# Side chains at the interface of a minibinder and a TauD/TfdA-like protein

The target is a TauD/TfdA-like domain-containing protein from Alphaproteobacteria.

Target sequence: MAATQAWTSDTIQPADWTVPLPAAALAELRAVLAELRRAPLPTFLLDPADFALDACRTAMAEVRRVTRDGAMFAVLDRLPVAEMNRDETIQLYWLLSSLLSRPVAQKLNGQMFFDVRDTGAKLKPGSGIRPTVTNVDLRFHNDNSYNESPPDYVCLLCLHPAKEGGVSQVMSVATVHNALQQRFPELMDRLYRPFWYDRHAEHHADEPTTFAAPIFERGTDGTVKARLALSEIFAGYELRGERMDNETASALAAVQSVFDQPELRVELDFAPGQIQYVNNRATGHARTEFVDHPEPERRRHLVRLWLRDHGRRAYRG

Starting binder, 65 residues: MISKPESDELLSEIMAFLVEDGLNLDEIMKILRKHGFVVKDHEEVFDFLEERKDEFKAFYRRANR

Predicted complex (target, then binder):
Amino acid sequence: MAATQAWTSDTIQPADWTVPLPAAALAELRAVLAELRRAPLPTFLLDPADFALDACRTAMAEVRRVTRDGAMFAVLDRLPVAEMNRDETIQLYWLLSSLLSRPVAQKLNGQMFFDVRDTGAKLKPGSGIRPTVTNVDLRFHNDNSYNESPPDYVCLLCLHPAKEGGVSQVMSVATVHNALQQRFPELMDRLYRPFWYDRHAEHHADEPTTFAAPIFERGTDGTVKARLALSEIFAGYELRGERMDNETASALAAVQSVFDQPELRVELDFAPGQIQYVNNRATGHARTEFVDHPEPERRRHLVRLWLRDHGRRAYRG
Amino acid sequence: MISKPESDELLSEIMAFLVEDGLNLDEIMKILRKHGFVVKDHEEVFDFLEERKDEFKAFYRRANR
Repeated sequence: MAATQAWTSDTIQPADWTVPLPAAALAELRAVLAELRRAPLPTFLLDPADFALDACRTAMAEVRRVTRDGAMFAVLDRLPVAEMNRDETIQLYWLLSSLLSRPVAQKLNGQMFFDVRDTGAKLKPGSGIRPTVTNVDLRFHNDNSYNESPPDYVCLLCLHPAKEGGVSQVMSVATVHNALQQRFPELMDRLYRPFWYDRHAEHHADEPTTFAAPIFERGTDGTVKARLALSEIFAGYELRGERMDNETASALAAVQSVFDQPELRVELDFAPGQIQYVNNRATGHARTEFVDHPEPERRRHLVRLWLRDHGRRAYRG
Repeated sequence: MISKPESDELLSEIMAFLVEDGLNLDEIMKILRKHGFVVKDHEEVFDFLEERKDEFKAFYRRANR
């Protein structure tokens, strides 16, 4: 249990995170596709209970086991994308993900899907452009760390990989925590005390622009949960007009130093139809920079869902 | 009184946002309030949609026969 959850690139193997879609599950998905072609519905109105999905439920139960009790991330391998168009792929992705947990809003306005792709926008100081809509690398983080109730799962469907790069990277929060404890024991208390986070304007006008939370906390089962969001923390202190004291700055530098250890990460190249499911508080994730094909239909495109086991489905949770 | 056009108008207005790549809860909340519903927050919008999910399915299927 502890060794699997506190893995390194040397101790984990692809079989530890790969969950295949077996032939019986693929047959169920093809039957769903045939039914939706005869009697279409919008994606949000698709209810797994309306379809015969017993083999899919078994596969998604294994995804739950892997993401809760195993590696804390899984790759479901894969939707047969040659047999369907993009919208149909997203509908089956919605159904499978709904068997794991409840899709929730990713934006204050209620948006459920997010397109992760290079829009051509360029990062500039003060522009408001975020790396998720560019081709630059995205450093290790947990999604939505600046929200009261971050999602329990982050889901990424690959519609199309990049020409070069765009490699998914994951690391164990437990291992990050253990490395910090070993290398910087004097900073651990600080990591369990609150930092300021920028909310990224995902707040109502009468709400604070920042959020306070520790980077680490322990769940009721004794496991370590994280809010890894260094860029949001730096921006949060700037929004507050508050200078970081030396202890706070040292704690953040220590986290970055651990992120730089190459043995703590594994790298995953996505193929079309693969779906990555990440336990958002137990697995840090990142992405390398990439180069796209010039043709729009060949450019890197992932589709993100957030899932939350309990509470509210609205963004705030 | 016959209120079916009014009911279909509500469903049609909400459906425009249900068929997009996300739920725009703010817009749906505005539509519900315009039609006289008391809706306090986005979770009540989700509750409304779940409670009437079959009604929206039937409406969509009629519109796309």

The site spans three target segments: a largely hydrophobic stretch from A39 to D50, loop residues between A105 and M112, and an arginine-bearing loop from G311 to A314. Every structure here, and every verdict on whether binding rises, falls or holds, is computed rather than measured.

Each variant mutates the template, the best binder so far, and is compared with it. Residues are the binder's unless assigned to the target.

## Helix 3 and its neighbours

Q: E51 has no steady target contact, and K53 rests on target L45. Is predicted binding gained or reduced with E51N and K53M?

A: Neither; it is about unchanged, and the template stays. N51 makes no steady contact either, and M53 still rests on target L45. The lysine's hydrocarbon stem probably supplies this contact, and methionine can imitate it.

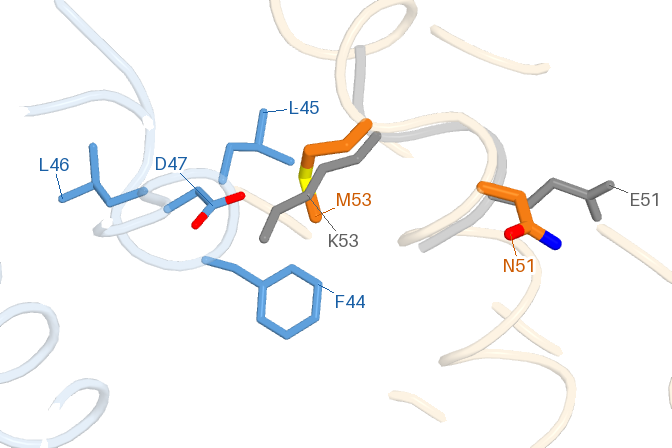
K53M and E51N near target F44, L45, L46 and D47, with old side chains gray, new ones orange and target residues blue. Only one of the repeated predictions is pictured each time, with dashes for its possible hydrogen bonds; the text follows the consensus of the predictions, so the two can differ.

Q: D26 grazes target N109, while Y60 covers target P40, L41 and P42. True or false: D26E with Y60I is predicted to weaken binding.

A: True, so both are dropped. E26 still only grazes target N109, but I60 no longer reaches target P40, and the binder loses salt bridges to target R313. A flat aromatic ring may cover the prolines better than isoleucine can, though neither mutation is tested alone.

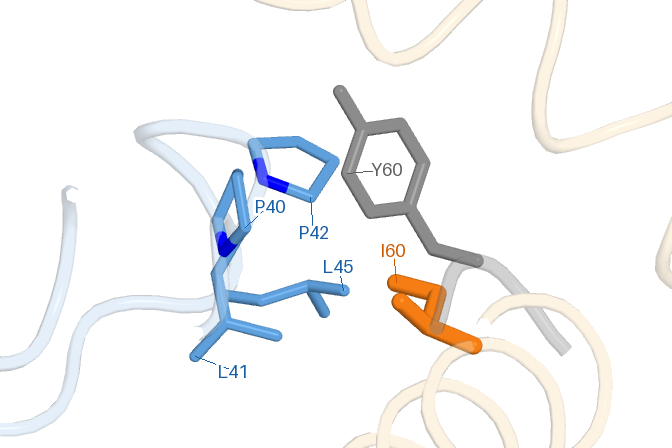
Y60I beside target P40, L41, P42 and L45.

Q: E43 lies against target R312, pairs with the charge of R313 and hydrogen-bonds to the target backbone at R313 and A314. F46 contacts target F44, M112 and R313. Do E43Q and F46H enhance predicted binding?

A: No, they reduce it greatly and are discarded. Q43 loses the salt bridge and the bond to target A314. H46 keeps the same neighbours, but its polar ring probably suits this greasy spot poorly. Either change could contribute.

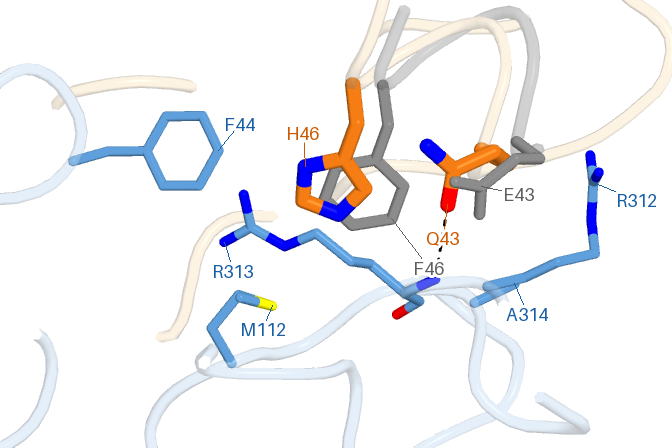
E43Q and F46H among target F44, M112, R312, R313 and A314.

Q: V19 sits against target P42, and D41 forms a salt bridge with target R312. Is the V19A, D41G variant predicted to be the better binder?

A: No, it is predicted worse, and the template stands. A19 scarcely reaches target P42, and G41 has no steady contact. Lost packing, lost charge pairing or a floppier loop could each be responsible.

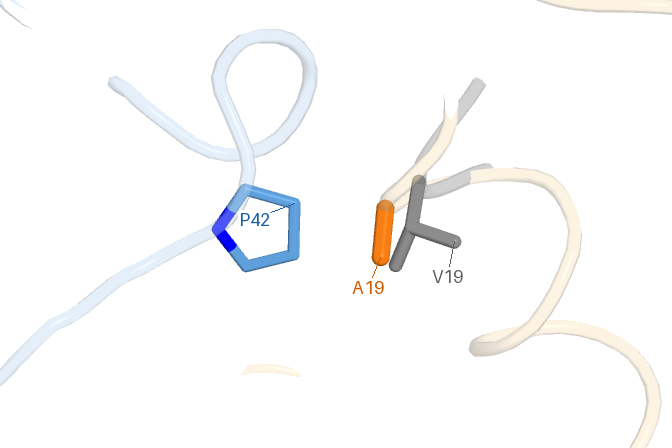
V19A next to target P42.

## Helix 1, the following loop and their partners in helix 3

Q: G22 brushes target Q111 and M112, while R65 has no steady contact. Is predicted binding gained or reduced with G22I and R65A?

A: Gained, and this variant becomes the template. I22 nestles against target Q111, while A65 makes no steady contact. Replacing glycine may add contact surface and steady the loop, but an effect of R65A cannot be excluded.

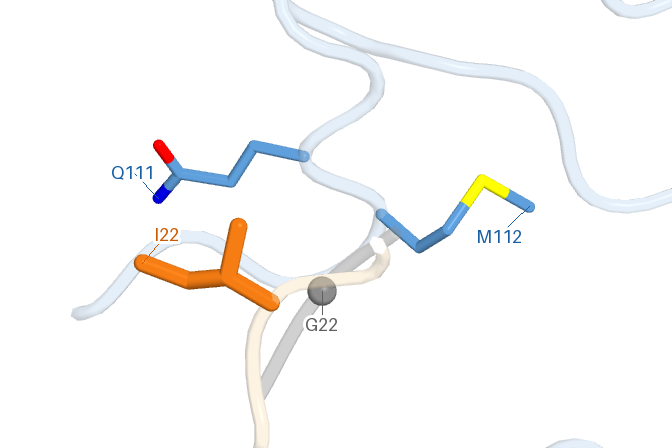
G22I beside target Q111 and M112.

Q: In this template, L18 only skims target P42, F44 and L45, and E50 hardly reaches target R313. True or false: L18V with E50D weakens predicted binding.

A: False, it strengthens it, and both mutations are carried forward. V18 settles onto target F44 and L45, and binder D50 forms a salt bridge with target R313. Binder I22, N24 and L25 also gain contacts with target N109. The shorter side chains may let the binder seat more closely, though their shares cannot be separated.

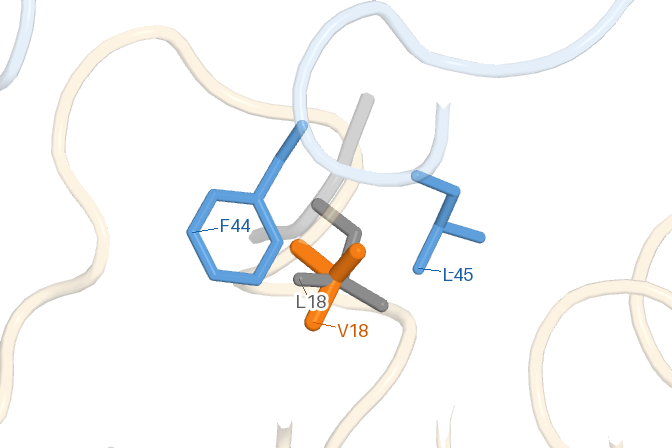
L18V against target F44 and L45.

Q: N24 makes a backbone-to-backbone hydrogen bond with target N109, and Y60 lies on target L41 and P42. Do N24E and Y60L enhance predicted binding?

A: No, they reduce it sharply, and neither is kept. E24 loses the hydrogen bond, L60 retains only target P42, and M15, V18 and V19 all shed hydrophobic contacts. This second aliphatic replacement again suggests that position 60 suits a ring, although N24E may share the blame.

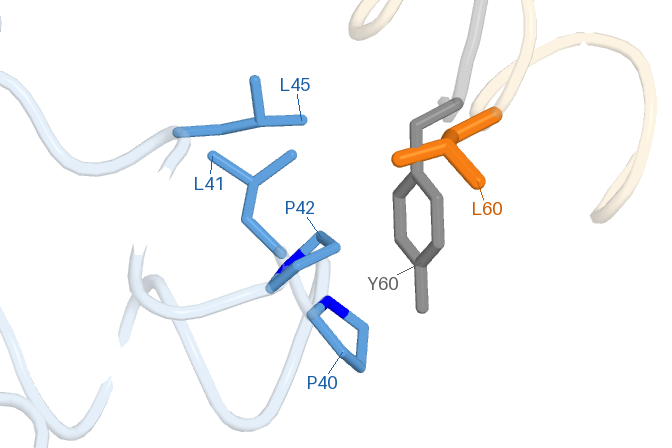
Y60L beside target P40, L41, P42 and L45.

## Facing the target's arginines and adjacent surfaces

Q: Binder D50 pairs with target R313, and F56 leans on target L45. Is the D50G, F56M variant predicted to be the better binder?

A: No, it is predicted worse and is set aside. M56 still meets target L45, but G50 loses the salt bridge, and several contacts with target N109 disappear. The missing charge is a plausible cause, as is glycine's tendency to loosen a helix; F56M may also matter.

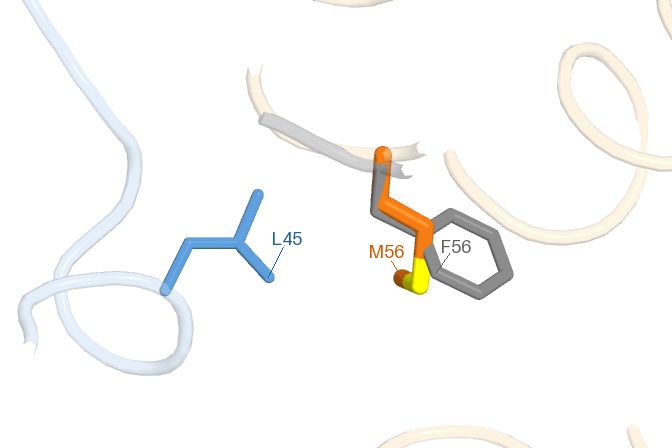
F56M next to target L45.

Q: E43 now lies against target R312 and bonds to the target backbone at R313 and A314, without a salt bridge. Is predicted binding gained or reduced with E43Q alone?

A: Neither; it holds about level, and E43 stays. Q43 preserves all these contacts, so hydrogen bonding seems to matter more here than charge. That casts suspicion on F46H in the earlier pair, although the template then was different.

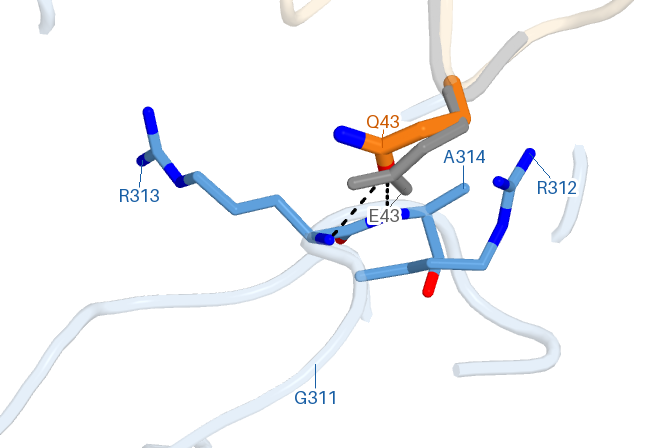
E43Q beside target G311, R312, R313 and A314.

Q: L25 touches target N109 and G110, with a backbone hydrogen bond to N109, and E43 bonds to the target backbone. True or false: L25I with E43L is predicted to make a weaker binder.

A: True, and the template is retained. I25 reproduces the leucine's contacts. L43 still meets target R312, but its nonpolar side chain cannot make the hydrogen bonds that glutamate and glutamine both provide, which is the likelier cause.

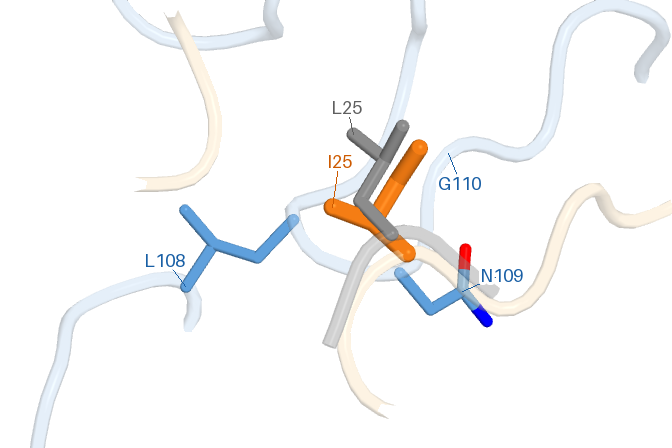
L25I beside target L108, N109 and G110.

## Around the target's A105–M112 segment

Q: I22 rests on target N109 and Q111. Does I22T enhance predicted binding?

A: No, it is essentially unaltered, so I22 remains. T22 trades that packing for a backbone-to-backbone hydrogen bond with target Q111. Both residues branch close to the backbone, so shaping the loop may count for more than hydrophobicity here.

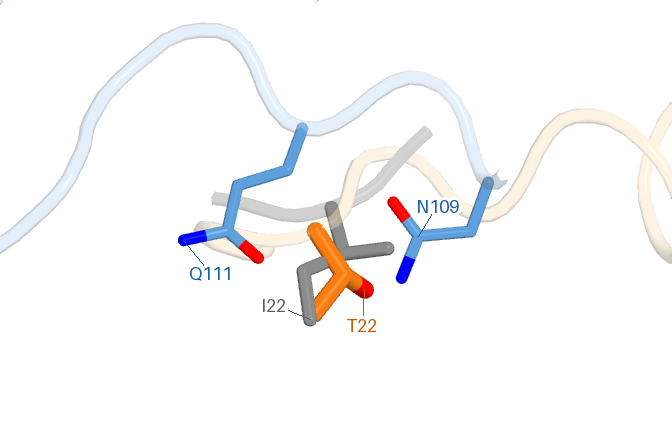
I22T near target N109 and Q111.

Q: F46 contacts target F44, A105, M112, R313 and A314. R61 lies along target L41 and hydrogen-bonds to the backbone of target A39. Is the F46M, R61F variant predicted to be the better binder?

A: No, it is predicted worse and goes no further. M46 loses target A105 and M112, while F61 touches target A39 and L41 without the hydrogen bond. A less completely filled pocket, the missing bond or both could explain the drop.

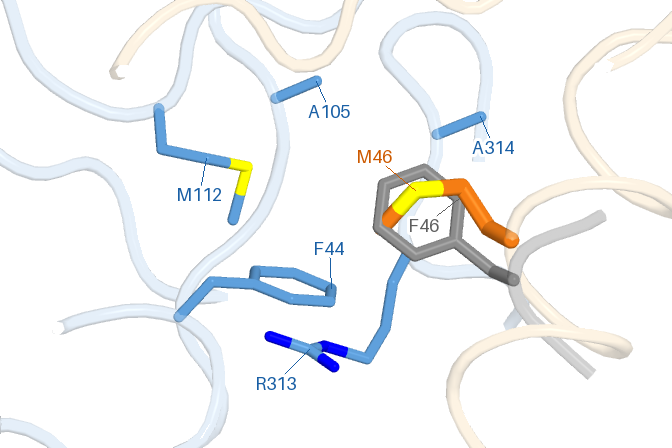
F46M among target F44, A105, M112, R313 and A314.

Q: L25, at the start of helix 2, contacts target N109 and G110 and shares a backbone hydrogen bond with N109. Is predicted binding gained or reduced with L25P?

A: Gained, making this the new template. P25 keeps the packing but loses the hydrogen bond, and H42 loses its bond to target L108, so the contacts do not explain the gain. Proline often fits a helix's first turn and may hold this corner in a favorable shape.

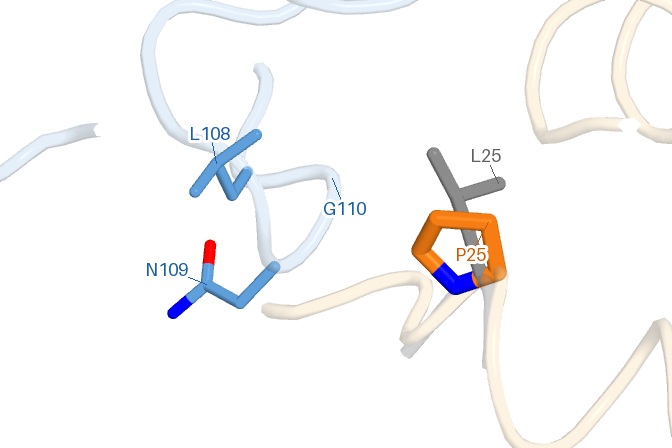
L25P beside target L108, N109 and G110.

Q: L23 contacts target F44 and G110, and P25 sits on target N109 and G110. True or false: L23Q with P25K weakens predicted binding.

A: True, so neither is adopted. Q23 meets target F44 and M112, and K25 hydrogen-bonds to the target backbone at N109 and G110, but I22 and N24 lose their hold on target N109. The new bonds apparently fail to offset a polar group beside target F44, the loss of proline's rigidity, or both.

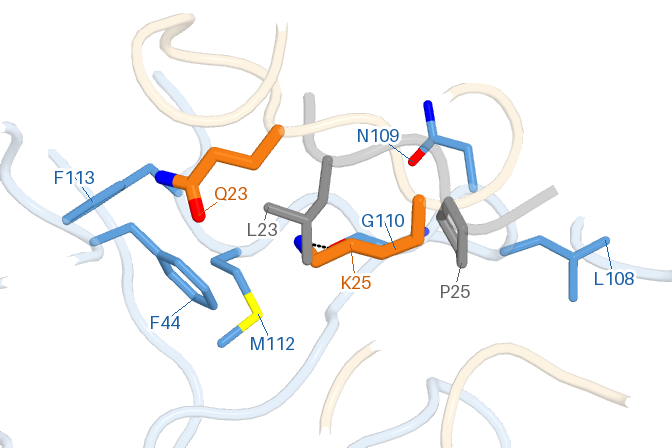
L23Q and P25K among target F44, L108, N109, G110, M112 and F113.

## The whole interface

The best design carries L18V, G22I, L25P, E50D and R65A. It is predicted to bind far better than the starting binder, with a confidently modelled interface.

Final sequence: MISKPESDELLSEIMAFVVEDILNPDEIMKILRKHGFVVKDHEEVFDFLDERKDEFKAFYRRANA

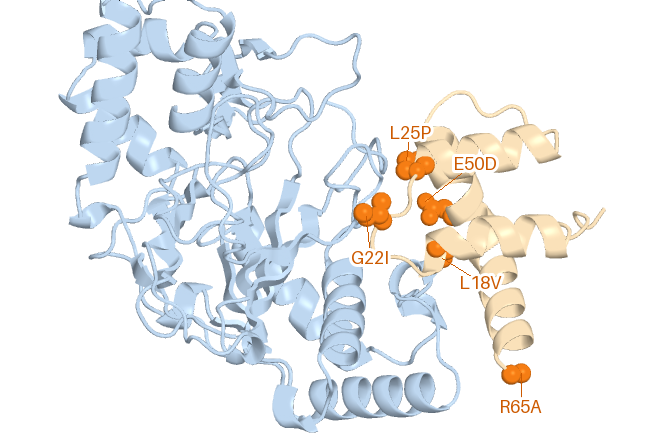
The final complex, with the target pale blue, the binder pale orange and side chains that differ from the start as orange spheres.

The predictions favor hydrophobic cover for target P40, L41, P42, F44 and L45, supplied by V18, V19, L23, F56 and the rings of F46 and Y60. Against the target's N109–Q111 loop, they favor isoleucine or threonine at 22, the backbone bond of N24, and proline at 25. At the target's arginine loop, they favor a hydrogen-bonding glutamate or glutamine at 43 and aspartate at 50 to pair with target R313.

They disfavor variants that remove the ring at 46 or 60, put polar groups at 23 or 46, make 43 nonpolar, or strip 19 and 50 down to tiny residues. These cautions all come from paired mutations, so each is less certain than the results for single changes.